Scientist: What is the target, and what are we starting from?

Colleague: It is a YfiR family protein from an unclassified Colwellia, and the sequence may cover just one domain of it. The binder is a minibinder of 87 residues.

Target sequence: MHWAFLISLFSLLVCNTVNAENSLSKENKLKASYLYNFTKFIKWPNLGDDEPSPSIRICVDNSSDFFKFLEQLVAGRRVGELQQKLEILPAETASGCELLFVSEGGKKITRKLDNTVIVADSASINFPGIAVVFYIEKSKLRFEIDLKKINSLNVVVSSELLKLASIK
Starting binder sequence: SIITEAKEFAAYVIEAYINGEDFDEEDLAELIEELGKKDSKTAKKLLKLLKAIKKAAKKKEGKTIGEALSLKTFFDIANALMYLDDD

A model of the two together, with the target as the first chain:
């Protein structure tokens, strides 16, 4: 069987399903994929102290399309040595977050954030405590890490992730 | 064209990654060989990506593609599909 026929059949099935359930831009799908990968390369040492295999919580603004896509992306996945599940939560109502993604259309969070790595959709986002900022450079999605902010948190960022970042 | 086929294969790998699925690598070597005959910026970028996919496929050993890809390789594939037509 030629791979072109296999891809065509597979693409029809997957594209129809994806198109019916998701209208996100490719850029936003890419950002969601980056958020997932950040959970693989950042550790929150205190998260596991009280529970066997606590979930890693990714909190996002109430964009239903982005929320749904990220839920599908992480469904059934586990990360790290503790094989932790991933949960996608609405940022407005979540009791805690390991990652928080803030975008232009998001609501302000009024509660204190405890040990949260905050990722901004772009440099134009005005939000306190941003540690990571997405940007486009030479037709690539890049990210900048504020190392002082990261060091003020109780988190460990792998050298593999740091090597791919621009360091502020 | 071979450029189009290579882009479609890379998209197939990203879809498999997103869906937590395995992928069929059977024709990858032919794509790499034919792509290597092209002398263009886009062909060189795609060739690098397909070779990285081939390396990840050899090391997969019961993992999904999302578990087998290095962080750099995943970012390279994803960005290439999004921005390749800028050359």
């Amino acid at each position: 069987m030629h791979w072109a026929f296999l891809i065509s059949l597979f693409s029809l099935l997957v594209c129809n399903t994806v198109n019916a359930e998701n209208s996100l831009s490719k850029e936003n799908k890419l950002k969601a994929s980056y958020l997932y990968n950040f959970t693989k390369f950042i550790k929150w040492p205190n998260l596991g102290d009280d529970e066997p295999s606590p979930s890693i919580r990714i909190c996002v603004d109430n964009s239903s399309d982005f929320f749904k896509f990220l839920e599908q992306l992480v469904a059934g996945r586990r990360v790290g040595e503790l094989q932790q599940k991933l949960e996608i939560l609405p940022a407005e109502t979540a009791s805690g977050c390991e990652l928080l993604f803030v975008s232009e259309g998001g609501k302000k969070i009024t509660r204190k954030l405890d040990n949260t790595v905050i990722v901004a959709d772009s440099a134009s986002i005005n939000f306190p405590g941003i540690a990571v900022v997405f940007y486009i450079e030479k037709s690539k999605l890049r990210f900048e890490i504020d190392l002082k902010k990261i060091n003020s948190l109780n988190v460990v960022v792998s050298s593999e992730l740091l090597k791919l970042a621009s360091i502020k | 064209s071979i450029i189009t086929e290579a882009k479609e294969f890379a998209a197939y790998v990203i879809e498999a990654y997103i869906n937590g699925e395995d992928f069929d690598e059977e024709d990858l070597a032919e794509l790499i060989e034919e792509l290597g005959k092209k002398d263009s910026k886009t062909a060189k970028k795609l060739l690098k990506l397909l070779k990285a996919i081939k390396k990840a496929a050899k090391k997969k050993e019961g993992k999904t593609i999302g578990e087998a890809l290095s962080l750099k390789t995943f970012f390279d594939i994803a960005n290439a599909l999004m921005y390749l037509d800028d050359d």

Scientist: Where on the target does the binder sit?

Colleague: On a largely greasy surface with polar edges. One part is the target's N-terminal stretch, including Trp3, Leu6, Phe10, Leu13 and Val14. Another is a helical patch with Leu30, Tyr34, Asn37, Phe41, Leu161 and Leu164, and beside it run strand residues Lys140, Leu141 and Phe143. The binder's helices 1 and 4 cover most of this, while helix 2 adds Asp27 and Leu31 against Trp3. Everything here, structures and binding effects alike, is a computational prediction, not a measurement.

Scientist: Start with helix 4 of the binder. Is binding to the target enhanced by the L71E variant?

Colleague: No, it is predicted to be strongly diminished. In the parent sequence, the binder's Leu71 nestles among the target's Asn37, Phe41, Leu161 and Leu164. With Glu71 the modelling finds no placement it can trust, so there are no new contacts to read. The likely reason is that a negative charge is poorly suited to a mostly greasy pocket. The parent sequence stays as it is.

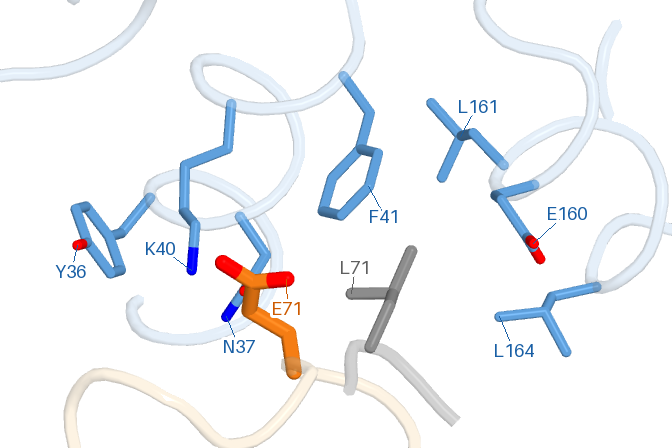
Close-up of L71E, with the variant laid onto the earlier design's pose, showing the old side chain in gray, the new one in orange and target residues including Phe41, Leu161 and Leu164 in blue. Only one of the repeated predictions is pictured each time, with dashes for its possible hydrogen bonds; some don't hold up in repeat predictions, and the text doesn't count them.

Scientist: Now helix 1. Is the I14M variant predicted to be the better binder here?

Colleague: Yes, predicted far better. Ile14 has no lasting contact with the target, whereas Met14 rests against the target's Phe10 and Leu13. Nearby, the binder's Ala11 now meets Phe10 and Tyr12 meets Leu6, and Asp85 forms a salt bridge with Lys26. Methionine's longer, flexible side chain probably reaches a greasy surface that isoleucine misses. I14M is carried forward into the parent sequence.

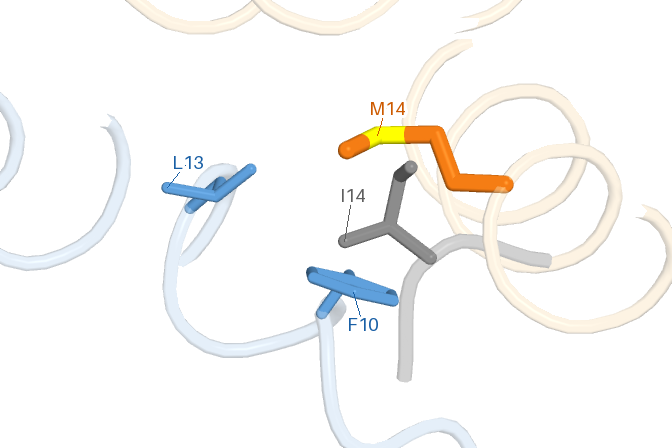
Close-up of I14M beside the target's Phe10 and Leu13.

Scientist: At the same position, is M14V likely to be harmful to binding?

Colleague: Yes, likely harmful, by a clear margin though not a drastic one. Val14 loses the contacts with Phe10 and Leu13. Other binder contacts go too: Phe9 and Asp27 both leave Trp3, and Tyr12 leaves Leu6. Valine is shorter than methionine, which plausibly explains the lost reach, and it fits with Ile14 making no steady contact either. Met14 stays.

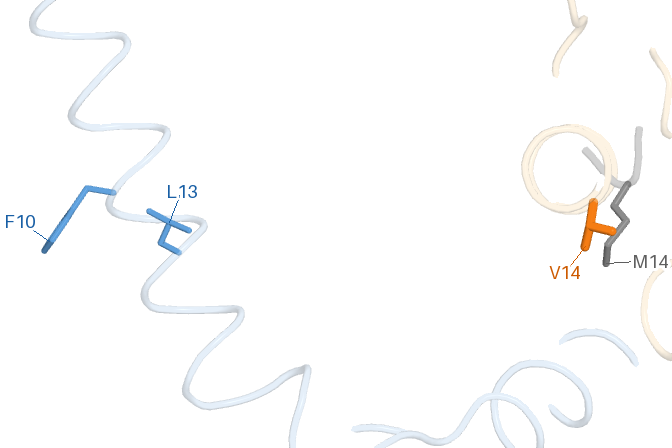
Close-up of M14V beside the target's Phe10 and Leu13.

Scientist: Further along helix 1, is binding enhanced by the N19Q variant?

Colleague: No, it is predicted to be diminished. The binder's Asn19 hydrogen-bonds to the target's Arg77, but Gln19 has only a faint contact with it. There are gains elsewhere, as Tyr17 hydrogen-bonds to Lys40 and Ile18 reaches Leu73. Against that, Phe9 loses Trp3, Ala11 loses Phe10 and Tyr12 loses Leu6. The two side chains share the same chemistry, so the extra length of glutamine may be what spoils the fit. The parent sequence keeps Asn19.

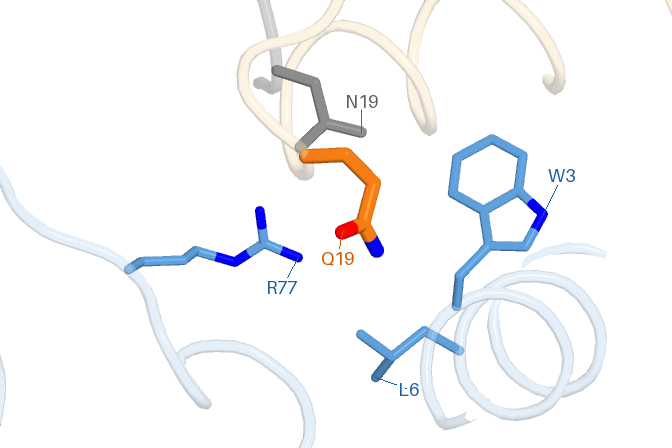
Close-up of N19Q, with the target's Trp3, Leu6 and Arg77 drawn.

Scientist: Is the E8K variant, also on helix 1, predicted to be the better binder?

Colleague: No, predicted far worse. Glu8 has only slight contact with the target's Trp3 and Val14, and Lys8 has none that lasts. The salt bridge between the binder's Asp85 and the target's Lys26 also disappears. The substitution reverses a charge, but these modest contact changes don't really explain so large a drop. Glu8 is retained.

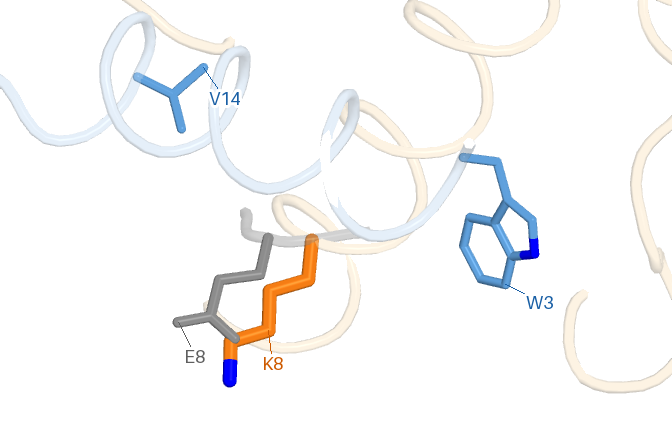
Close-up of E8K beside the target's Trp3 and Val14.

Scientist: Next, a double variant, K7F on helix 1 with M82F on helix 4. Is the pair likely to be harmful to binding?

Colleague: Yes, likely very harmful. Lys7 lies against the target's Val14, and Phe7 loses that contact. At the other site, Met82 touches Glu27 and Leu30, while Phe82 touches Lys26 and Leu30. The whole binder also shifts. Ala11 and Tyr12 lose Phe10 and Leu6, and Ile18 trades Tyr36 for Leu73. Two bulky aromatic rings may be hard to fit without moving the binder, but the pair can't tell us which substitution does the damage. Neither is kept.

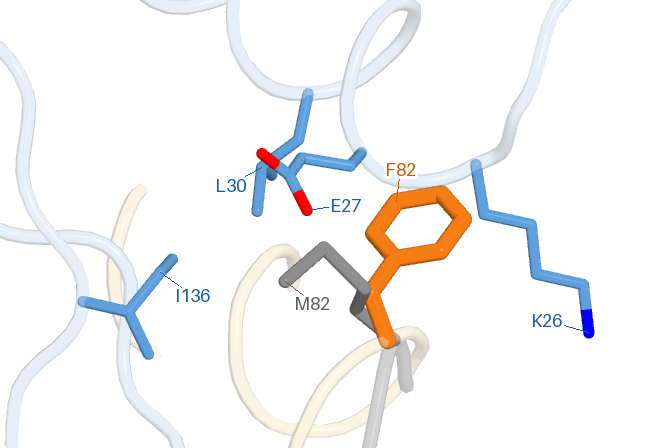
Close-up of M82F, with the target's Lys26, Glu27, Leu30 and Ile136 drawn.

Scientist: Another pair: K7H with N79Q on helix 4. Is binding enhanced by this variant?

Colleague: No, it is predicted to be strongly diminished. In the parent sequence, Asn79 hydrogen-bonds to the target's Tyr34 and to the backbone of Leu141, and it lies against Lys140. Lys7 again touches Val14. The variant yields no reliable placement, so the fate of those contacts is unknown. Glutamine's extra length might disturb the Asn79 bonds, but K7H comes along with it, and the blame can't be assigned. The parent sequence is unchanged.

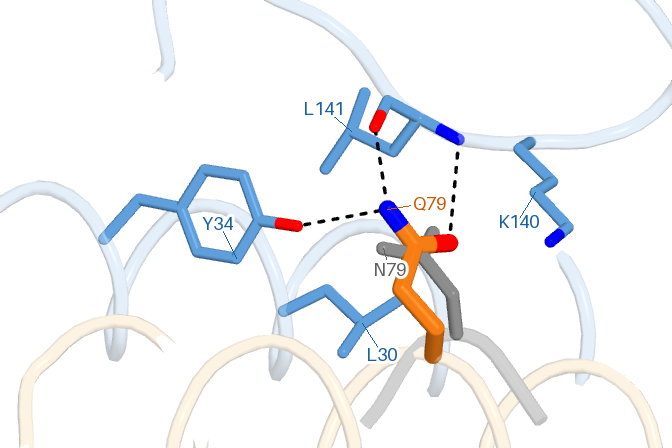
Close-up of N79Q, with the target's Leu30, Tyr34, Lys140 and Leu141 drawn.

Scientist: Is the F74S variant, on helix 4, predicted to be the better binder here?

Colleague: No, predicted far worse. Phe74 of the binder sits against the target's Phe10, Ser33 and Asn37. With Ser74, the model no longer settles on a dependable pose. Serine is small and polar, so it probably gives up most of the surface that the aromatic ring covers. Phe74 stays.

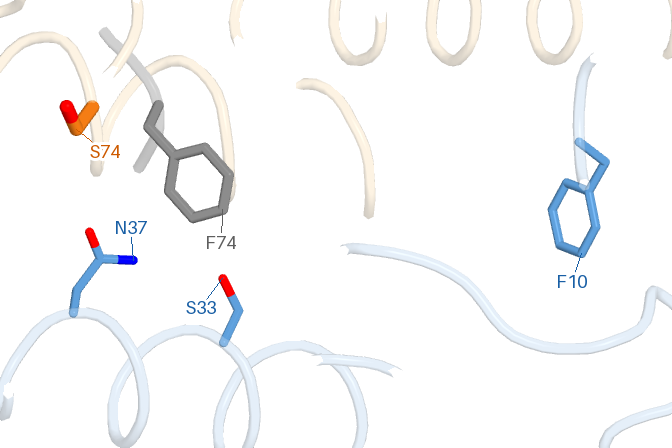
Close-up of F74S beside the target's Phe10, Ser33 and Asn37.

Scientist: What about L71E again, this time together with M82E? Is that pair likely to be harmful?

Colleague: Yes, likely very harmful. Leu71 now touches Asn37, Phe41, Glu160, Leu161 and Leu164, and its backbone hydrogen-bonds to Glu160. Met82 touches Glu27 and Leu30. No trustworthy pose emerges for the pair. L71E alone is already predicted to be very damaging in the starting design, which makes it a likely contributor through its buried charge. What M82E adds can't be separated. Both substitutions are dropped.

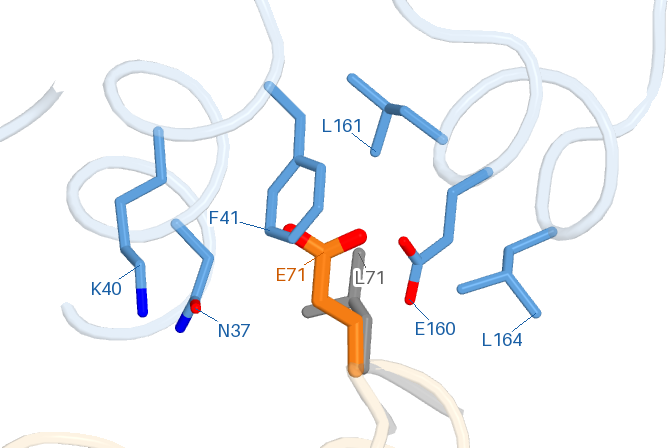
Close-up of L71E, with the variant laid onto the earlier design's pose and target residues including Phe41, Glu160 and Leu161 drawn.

Scientist: Back on helix 1, is binding enhanced by the Y12R variant?

Colleague: No, it is predicted to be strongly diminished. Tyr12 lies against the target's Leu6, and Arg12 finds no lasting partner. The binder shifts as well: Phe9 leaves Trp3, Ala11 leaves Phe10, and Ile18 gives up Arg77 while gaining Leu73. A charged side chain is probably a poor replacement for an aromatic one beside a leucine. Tyr12 remains.

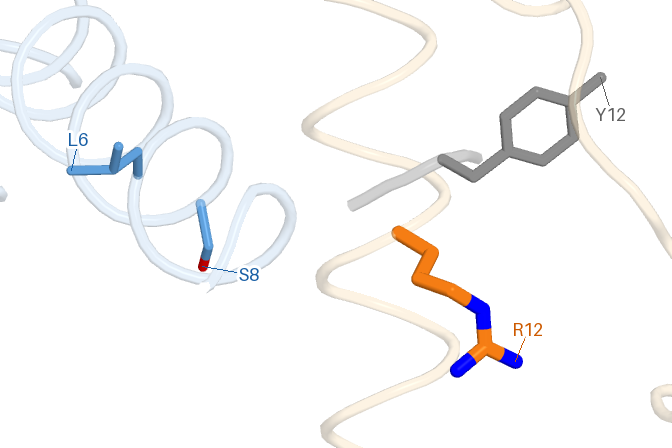
Close-up of Y12R beside the target's Leu6 and Ser8.

Scientist: Position 82 by itself now. Is the M82V variant predicted to be the better binder?

Colleague: Yes, predicted better. Met82 touches Glu27 and Leu30, whereas Val82 touches Leu13, Lys26 and Leu30. The binder's Glu15 gains a salt bridge with the target's Arg77, while Asp85 loses its own with Lys26. The smaller side chain seems to suit this greasy spot, though the exchange of salt bridges clouds the explanation. M82V joins I14M in the parent sequence.

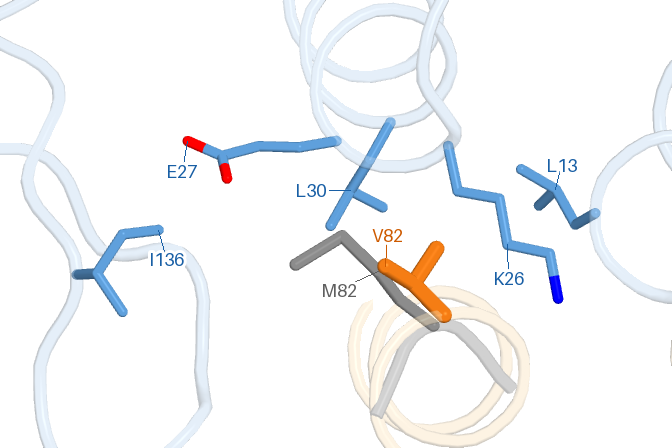
Close-up of M82V, with the target's Leu13, Lys26, Glu27, Leu30 and Ile136 drawn.

Scientist: At position 71, glutamine is polar but uncharged. Is L71Q likely to be harmful to binding?

Colleague: Yes, likely very harmful. Yet Gln71 keeps touching Phe41, Glu160, Leu161 and Leu164, and it hydrogen-bonds to Asn37 and to the backbone of Leu161. What goes is the hydrogen bond from residue 71's own backbone to Glu160, along with Phe74's contact with Ser33. Phe75 gains Leu161. The contact list alone would not predict such a large loss. A plausible inference is that a polar group is costly in a greasy pocket, even with hydrogen bonds. Leu71 stays.

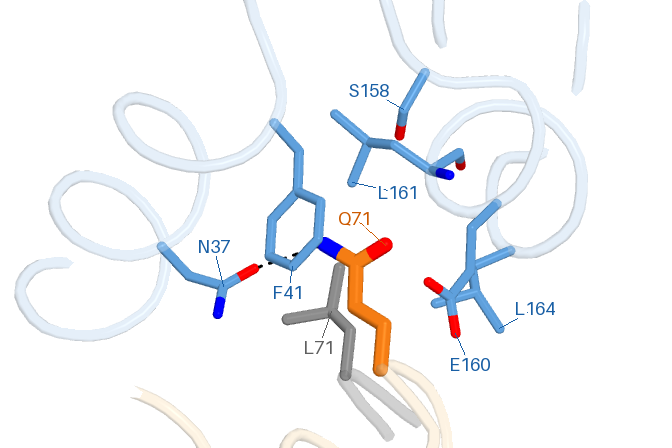
Close-up of L71Q, with target residues including Asn37, Phe41, Glu160 and Leu161 drawn.

Scientist: Near the start of helix 1, is binding enhanced by the T4M variant?

Colleague: No, it is predicted to be essentially unaltered. Thr4 has no steady contact with the target, and Met4 gains one with Val14. That is greasy against greasy, but one added contact here seems to count for little. The parent sequence keeps Thr4.

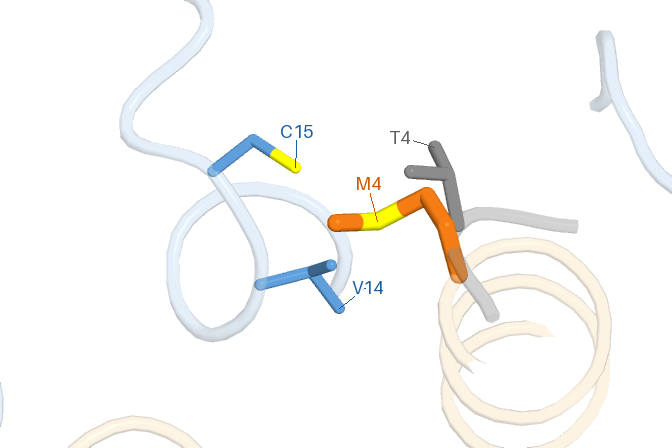
Close-up of T4M beside the target's Val14 and Cys15.

Scientist: On helix 4, is the L81R variant predicted to be the better binder?

Colleague: No, predicted far worse. Leu81 lies against the target's Leu13 and Val14, and Arg81 holds on to neither. The pose moves, and Lys7, Ala11 and Tyr12 lose Val14, Phe10 and Leu6 respectively. Placing a positive charge where a greasy side chain meets greasy residues is the likely problem. Leu81 is kept.

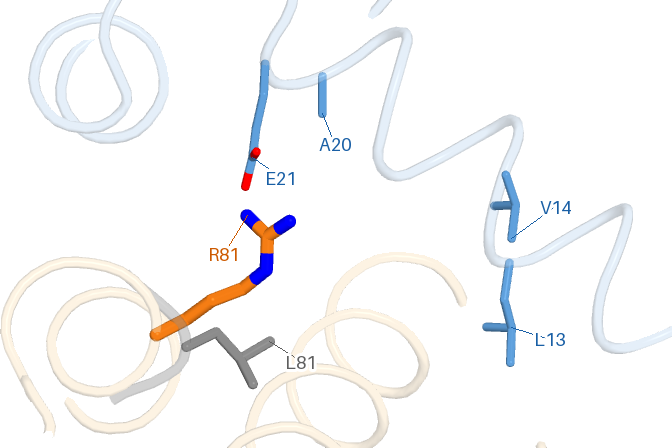
Close-up of L81R, with the target's Leu13, Val14, Ala20 and Glu21 drawn.

Scientist: One more pair: I18M on helix 1 with A78G on helix 4. Is it likely to be harmful to binding?

Colleague: No, likely beneficial. Ile18 touches the target's Phe10, Tyr36 and Arg77. Met18 keeps all three and adds Leu73, and its backbone hydrogen-bonds to Arg77. Gly78 has the same faint contact with Leu13 and Leu30 as Ala78. Methionine's reach may help at position 18, but the two substitutions arrive together, so the credit stays shared. Both enter the parent sequence.

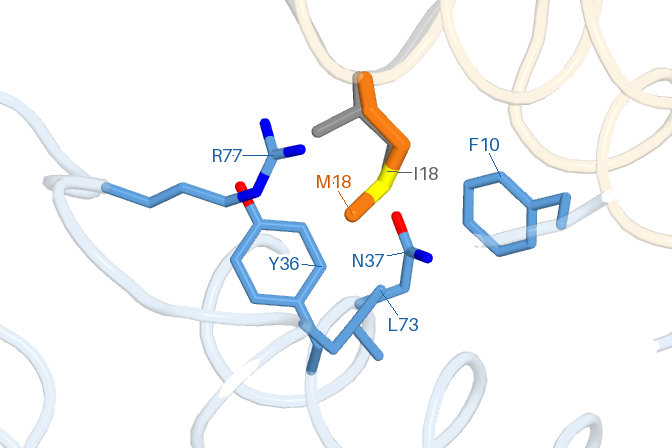
Close-up of I18M, with the target's Phe10, Tyr36, Asn37, Leu73 and Arg77 drawn.

Scientist: Which design is the overall best, then?

Colleague: This one, carrying I14M, M82V, I18M and A78G. It is predicted to bind far better than the starting design, with a confidently modelled interface.

Final binder sequence: SIITEAKEFAAYVMEAYMNGEDFDEEDLAELIEELGKKDSKTAKKLLKLLKAIKKAAKKKEGKTIGEALSLKTFFDIGNALVYLDDD

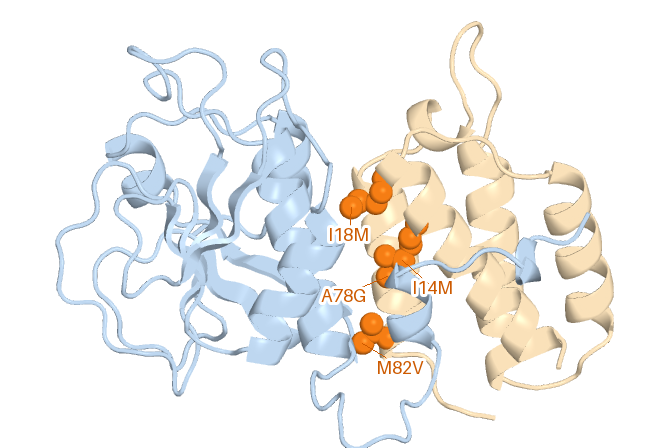
The whole final complex, with the target in pale blue, the binder in pale orange and the side chains that differ from the start as orange spheres.

Scientist: So what does this target want from a binder?

Colleague: The predictions favor greasy side chains of the right size along helices 1 and 4. Position 71 wants leucine in the pocket around Phe41 and Leu164, since both glutamate and glutamine fare far worse. Position 14 wants methionine, ahead of isoleucine and valine, to reach Phe10 and Leu13. Phe74, Leu81 and Tyr12 each look important, judging by one poor replacement apiece. Position 82 favors valine over methionine; phenylalanine and glutamate appear there only in failing pairs, so they remain unresolved.

Polar contacts matter at the edges. Asn19 suits Arg77 better than glutamine does, and Glu8 is worth keeping, though its contacts don't fully show why. Asn79 makes promising hydrogen bonds, but its only test is tied to K7H. Methionine at 18 and glycine at 78 are favored only as a pair, and position 4 appears tolerant. Above all, the predictions advise against putting charged or polar side chains into the greasy contacts at 71, 74, 81 and 12.